# Reading the interface between a minibinder and gluconokinase

The target was gluconokinase: MIIVVMGVSGCGKSTVGADLAKHLKCDFQDADDFHPQANKDKMSNGIPLTDEDRWPWLHAIRDYMDKEKAAGRSVVFACSALKKAYRDLLNDKDDVHFVYLKGSEELIADRLSHRSSHFFNPKLLHSQFETLEDPSGEDNVFVVDIREDPDAIVNTVKKEMANWK

The starting minibinder was: SEEVIKMYKKDLDLDLMELVIFYMDLREEFGSEEKVEEYLKEKLKGSLAENAEEFVKAMSAFLAQ

In silico complex, binder last:
Amino acid sequence: MIIVVMGVSGCGKSTVGADLAKHLKCDFQDADDFHPQANKDKMSNGIPLTDEDRWPWLHAIRDYMDKEKAAGRSVVFACSALKKAYRDLLNDKDDVHFVYLKGSEELIADRLSHRSSHFFNPKLLHSQFETLEDPSGEDNVFVVDIREDPDAIVNTVKKEMANWK
Amino acid sequence: SEEVIKMYKKDLDLDLMELVIFYMDLREEFGSEEKVEEYLKEKLKGSLAENAEEFVKAMSAFLAQ
Repeated sequence: MIIVVMGVSGCGKSTVGADLAKHLKCDFQDADDFHPQANKDKMSNGIPLTDEDRWPWLHAIRDYMDKEKAAGRSVVFACSALKKAYRDLLNDKDDVHFVYLKGSEELIADRLSHRSSHFFNPKLLHSQFETLEDPSGEDNVFVVDIREDPDAIVNTVKKEMANWK
Repeated sequence: SEEVIKMYKKDLDLDLMELVIFYMDLREEFGSEEKVEEYLKEKLKGSLAENAEEFVKAMSAFLAQ
């Protein structure tokens, strides 16, 4: 089974994803670990990534998914997956279940500002919401409200998994 | 080294690019690795504060590549 926990920064992707992987007794993977060196070089110079930079990254993730699936293993990814084109590439074999951690920009901004005002950048958060192509209503996307605590979110996803192939 | 980056990403809920920008902004503001480390120890809690030195080293190595 392949699960991608998606959403903007501050939505809880890694916490929920790691907890789901623990429940399934499978690997948790951070999608950032799959960036080719060229993308890491751009990041180290403070240069934003383009869509063209992302295609090799997304293909590397898909290749890993294919290997795990061929070995009969499950895997959970944390990946923002903000554009439909990115989700379509990851799910090109119709075998990925997306968990969309949905929260309003206001809610997420409020949560991040309470952690520390120095660590919150509203421009970065706003940019992610502008990039986000809302996946609600897509067949393979399960929407979860982040007002629920992480344990409740994990339990909700576990119940929904009974409906997955 | 990679473990401390993952810890910071998870607890701050940032992707890699955002974590890099976060660190670069602190280096510009404080001017040295030592001052950034002192700041992180003062402002963060638990495991993040305990591992601030290793985080600063890992991020500085990342920027130097």

All structures and binding effects described here are computed estimates that experiments would have to confirm.

## Helix 1 and the hydrophobic contacts

Step 1 introduced p.Lys10Ser; the binder was predicted to bind about as before. Its Lys10, on helix 1, had rested against target Ser14, which the shorter serine only grazed. A new hydrogen bond from the backbone of binder Asp11 to target Arg115 may have compensated. The starting design remained the current lead.

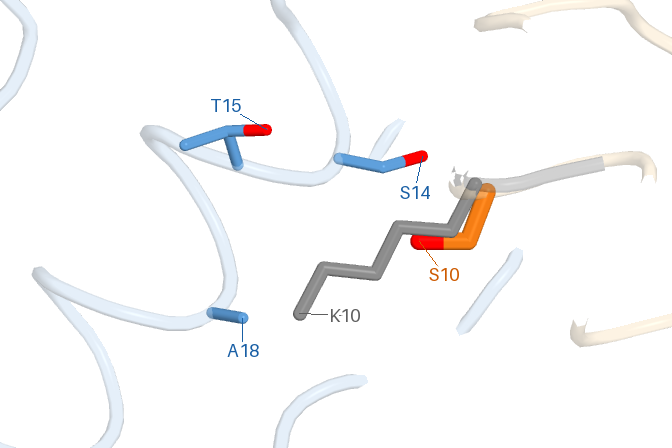
The p.Lys10Ser site, with the old side chain gray, the new one orange, and target Ser14, Thr15 and Ala18 blue. Each close-up shows one of several predicted models, with close polar atoms joined by dashes; the text counts only contacts that most of the models share.

Once p.Lys6Glu was introduced in step 2, the modelled interaction weakened. Binder Lys6 had formed a salt bridge with target Asp33, and the variant could not be placed reliably. Glutamate probably turned attraction into repulsion.

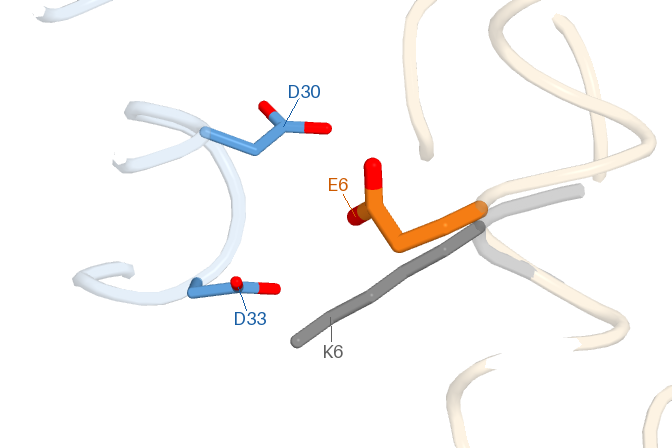
The p.Lys6Glu variant laid onto the earlier pose, beside target Asp30 and Asp33.

Where p.Met17Val + p.Phe62Gln were made, in step 3, predicted affinity slipped. Binder Met17 (helix 2) had covered target Met43 and Gly46, and binder Phe62 (helix 4) target Lys40, Met43 and Ser44. No dependable pose emerged. Lost hydrophobic packing was a plausible cause, but neither mutation could be singled out.

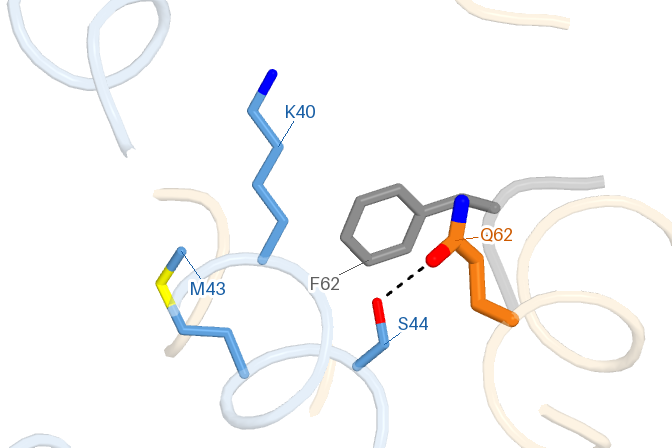
The p.Phe62Gln site with target Lys40, Met43 and Ser44.

Step 4 brought p.Lys9His; the binder was expected to bind less readily. Its Lys9, on helix 1, had formed salt bridges with target Asp30 and Asp32. The variant's placement was uncertain, but a shorter, mostly neutral histidine presumably served those carboxylates poorly.

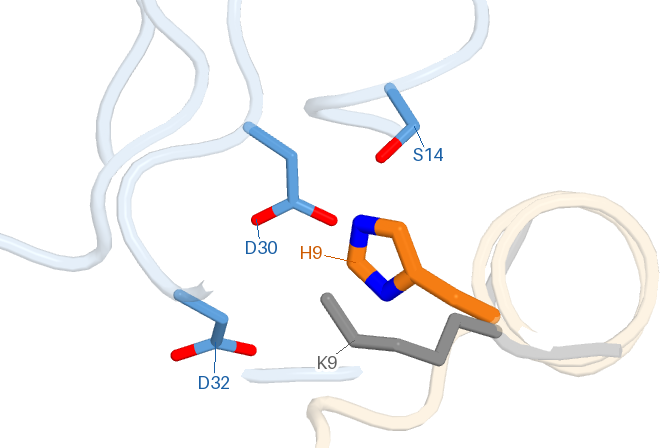
The p.Lys9His variant laid onto the earlier pose, near target Ser14, Asp30 and Asp32.

Once step 5 introduced p.Phe62Trp, the computed interaction weakened. The binder's phenylalanine had fitted against target Lys40, Met43 and Ser44. The larger indole may have suited that surface less well, though no trustworthy pose showed how.

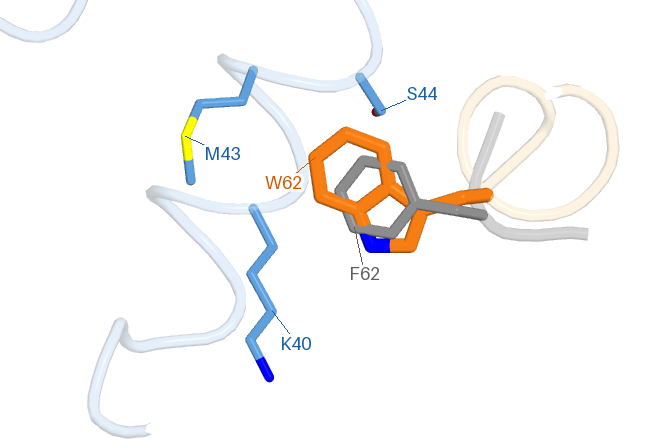
The p.Phe62Trp site facing target Lys40, Met43 and Ser44.

Where step 6 made p.Lys10Arg, predicted affinity climbed, and the variant became the current lead. Arginine lay against target Ser14, as lysine had. Elsewhere, binder Glu29 settled against target His118, while binder Asp15 approached the like-charged target Asp32. Arginine's flat guanidinium group offers a broader surface, but the contacts did not clearly explain the gain.

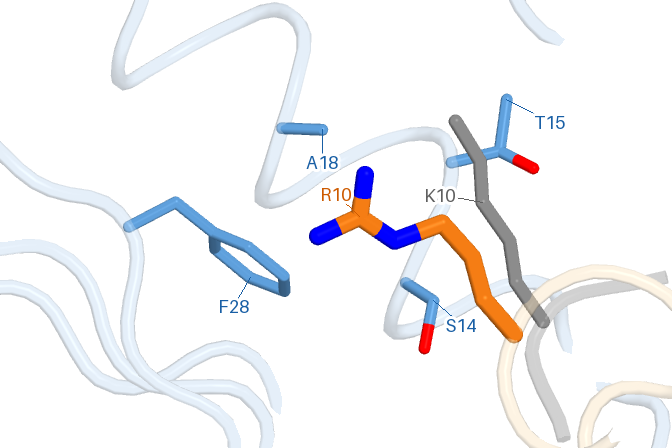
The p.Lys10Arg site with target Ser14, Thr15, Ala18 and Phe28.

## Helix 2 and its neighbours

Step 7 added p.Glu18Asp; the binder was predicted to bind more readily, and the mutation was kept. Aspartate retained glutamate's hydrogen bonds to target Ser9 and Gln128 and also met target Leu124. Binder Asp13 gained a salt bridge to target Arg115, and binder Leu14 reached target Phe120, although contacts with target His118 were lost. The shorter acid may have let helix 2 and the preceding loop seat more closely.

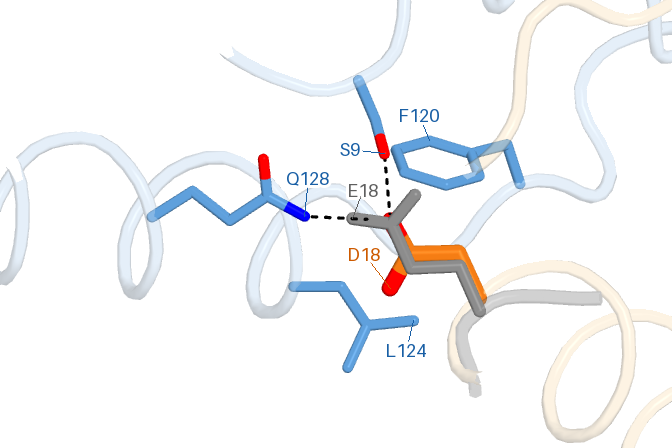
The p.Glu18Asp site among target Ser9, Phe120, Leu124 and Gln128.

Once p.Met24Lys was introduced in step 8, the modelled interaction strengthened. Binder Met24 had only brushed target Gly46, whereas lysine donated a hydrogen bond to the backbone of target Ser44. That bond apparently outweighed the loss of one between binder Asp15 and target Ser9. Lys24 joined the current lead.

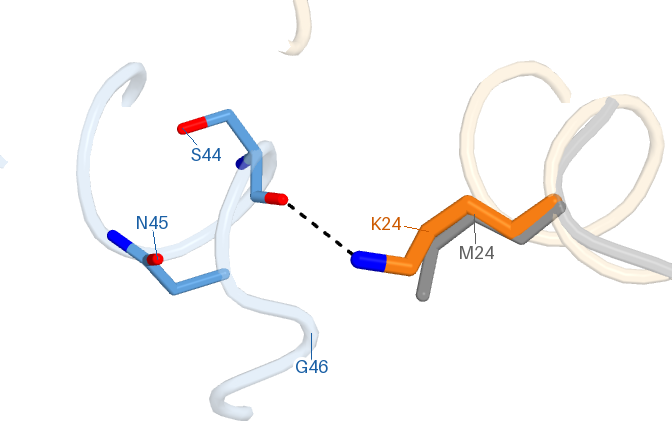
The p.Met24Lys site beside target Ser44, Asn45 and Gly46.

Where p.Glu2Lys + p.Tyr39Phe were made, in step 9, computed affinity rose, and both were carried forward. Binder Glu2 had lacked a consistent partner, and its replacement sat near the similarly charged target Lys40. On binder helix 3, Phe39 still lay against target Phe119 but lost tyrosine's hydrogen bond to the backbone of target Ser117. Neither change obviously explained the gain, and neither was tested alone.

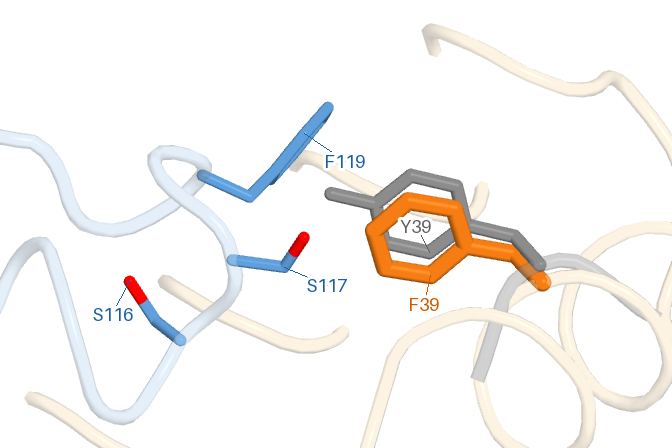
The p.Tyr39Phe site with target Ser116, Ser117 and Phe119.

## The acidic patch and polar contacts

Step 10 tried p.Lys9Tyr; the binder was expected to bind less readily than the current lead. Tyrosine lay across target Asp30 and Asp32 and hydrogen-bonded to target Asp33, but lysine's salt bridges were gone. As with histidine, this suggested that the patch favored a positive charge over an aromatic ring.

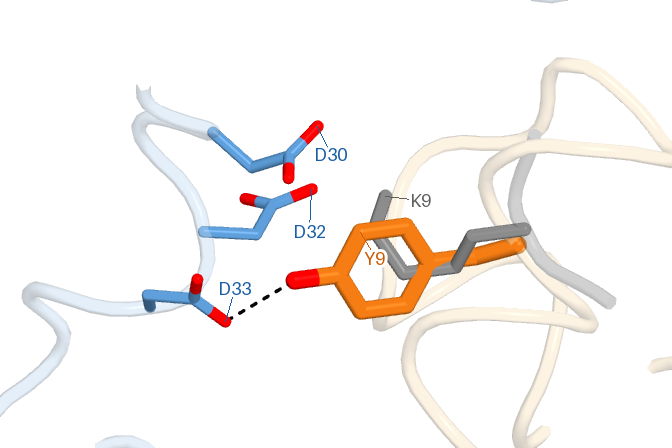
The p.Lys9Tyr site with target Asp30, Asp32 and Asp33.

Once step 11 introduced p.Lys9Asn + p.Glu29Trp, the predicted interaction weakened sharply, leaving no reliable pose. Neutral asparagine could not reproduce the salt bridges to target Asp30 and Asp32. The bulky tryptophan, replacing a binder glutamate that had touched target Phe119, may also have contributed.

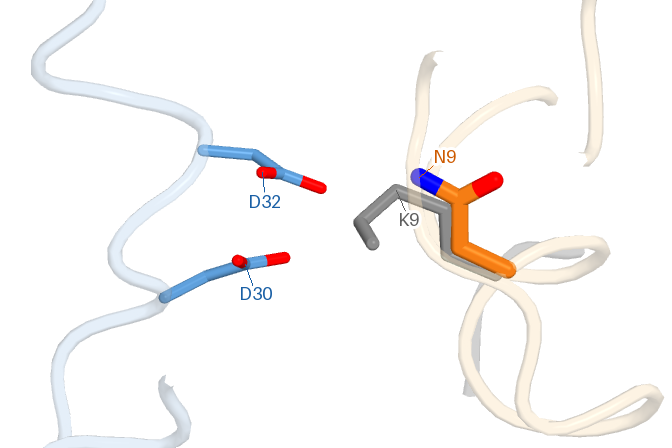
The p.Lys9Asn site beside target Asp30 and Asp32.

Where step 12 made p.Ile21Val + p.Lys24Met, modelled affinity fell steeply. Binder Val21 still touched target Leu124, as isoleucine had, while binder Met24 gave up the hydrogen bond to target Ser44 and merely skimmed it and Met43. Undoing step 8 probably hurt, but the smaller valine's share could not be separated.

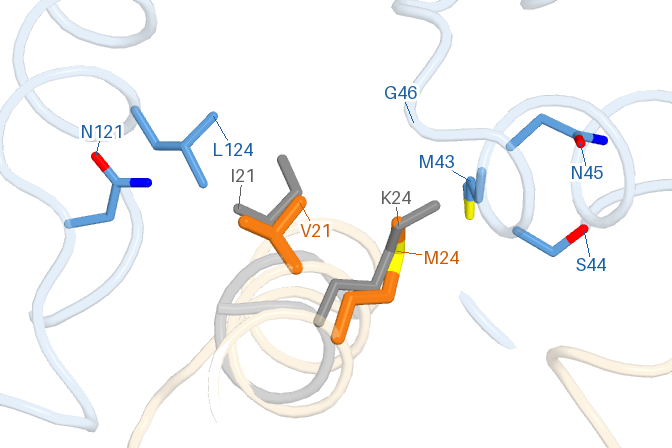
The p.Ile21Val + p.Lys24Met sites with target Met43, Ser44, Asn121 and Leu124.

Step 13 brought p.Asp18Lys; the binder was predicted to bind far less readily and found no convincing pose. Its Asp18 had hydrogen-bonded to target Ser9 and Gln128. Both acids seen at this position could accept such bonds, whereas lysine is a long, positive donor and was probably mismatched in size and chemistry.

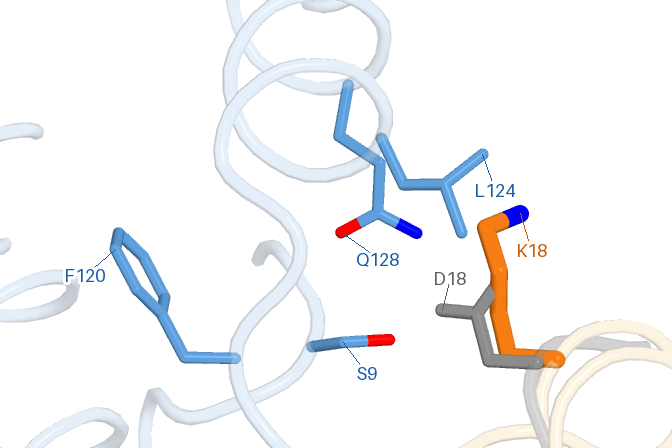
The p.Asp18Lys site among target Ser9, Phe120, Leu124 and Gln128.

## Packing around target Phe119, Ser44 and Ser14

Once p.Leu26Lys was introduced in step 14, the computed interaction weakened. Binder Leu26, on helix 2, had leaned on target Phe119, whereas lysine found no lasting partner. Binder Asp13 also lost contacts with target Cys11 and Gly12. A charged side chain was probably a poor substitute for leucine beside the aromatic ring.

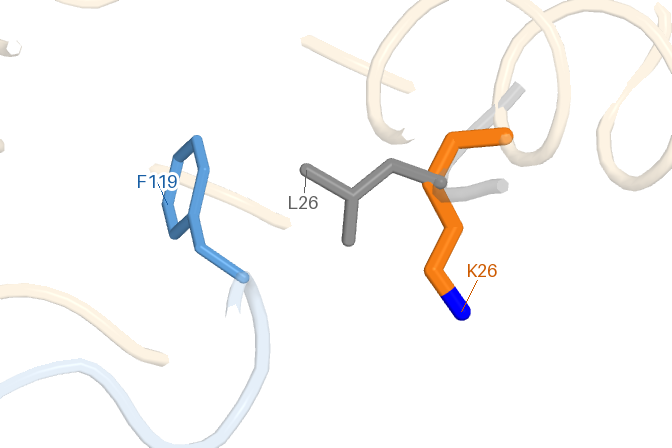
The p.Leu26Lys site with target Phe119.

Where p.Arg10Lys + p.Phe62Trp were made, in step 15, predicted affinity dropped markedly. Binder position 10 still met target Ser14, and position 62 still met target Lys40 and Ser44. Elsewhere, binder Asp25 and Leu44 parted from target Phe119 and Ser116, respectively. The local contacts explained little, but steps 5 and 6 suggested that both mutations carried a cost.

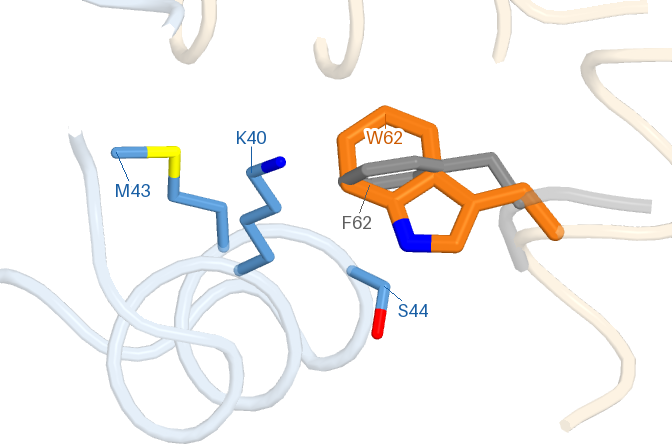
The p.Phe62Trp site with target Lys40, Met43 and Ser44.

Step 16 tried p.Phe22His; the binder was expected to bind less readily. Its Phe22 had rested on target Ser116 and Phe119. Histidine hydrogen-bonded to the backbone of target Phe119 and touched that residue, Phe120, Asn121 and Leu124, while binder Asp25 and Glu29 lost their hold on Phe119. Wider contact did not help, perhaps because burying a polar ring costs favorable interactions with water.

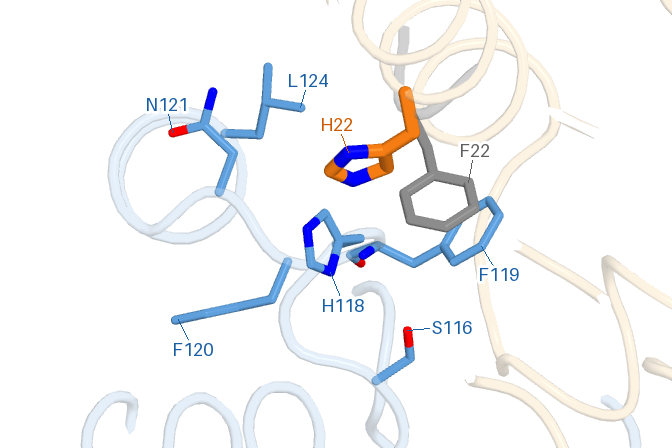
The p.Phe22His site with target Ser116, Phe119, Phe120, Asn121 and Leu124.

Once step 17 introduced p.Arg10Ala, the modelled interaction weakened greatly. Alanine scarcely reached target Ser14, where arginine had packed. Binder Leu12 and Asp13 also lost contacts with target Arg115, and binder Leu14 left target Phe120. Since serine had matched lysine earlier, length alone seemed an insufficient explanation; arginine in particular may have helped seat the adjoining loop.

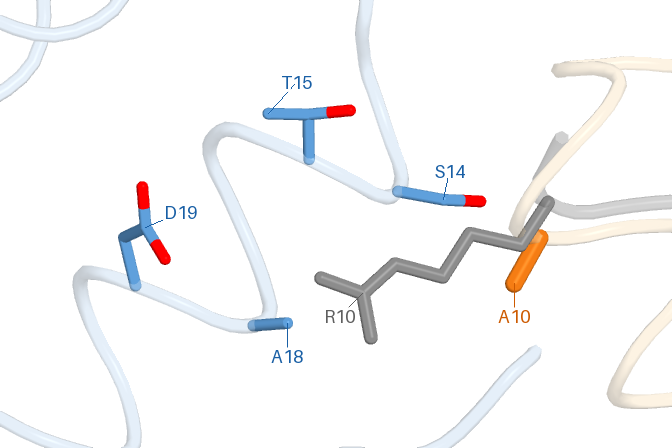
The p.Arg10Ala site with target Ser14, Thr15, Ala18 and Asp19.

## The whole interface

The best design was the one from step 9, carrying p.Glu2Lys + p.Lys10Arg + p.Glu18Asp + p.Met24Lys + p.Tyr39Phe. It had a confidently modelled interface and was predicted to bind far better than the start.

Its sequence was: SKEVIKMYKRDLDLDLMDLVIFYKDLREEFGSEEKVEEFLKEKLKGSLAENAEEFVKAMSAFLAQ

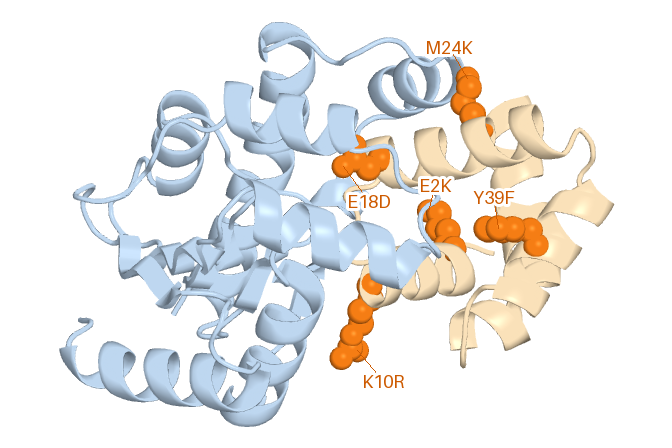
The final complex, with the target pale blue, the binder pale orange, and side chains that differ from the start as orange spheres.

The predictions favored lysines at binder positions 6 and 9, facing target Asp30, Asp32 and Asp33, and arginine at position 10, against target Ser14. On binder helix 2, they favored a short acid at 18 for target Ser9 and Gln128, and a lysine at 24 that could reach the backbone of target Ser44. Hydrophobic residues completed the interface: binder Phe22, Leu26 and Phe39 surrounded target Phe119, while binder Met17 and Phe62 lay along the target stretch from Lys40 to Gly46. Binder Lys2 and Phe39 were supported only as a pair.

The predictions argued against removing positive charge opposite the acidic patch, reversing the charge at binder position 18, or trimming the binder's Arg10 to alanine. They also disfavored polar replacements at binder positions 22 and 26, and the bulkier tryptophan at 62.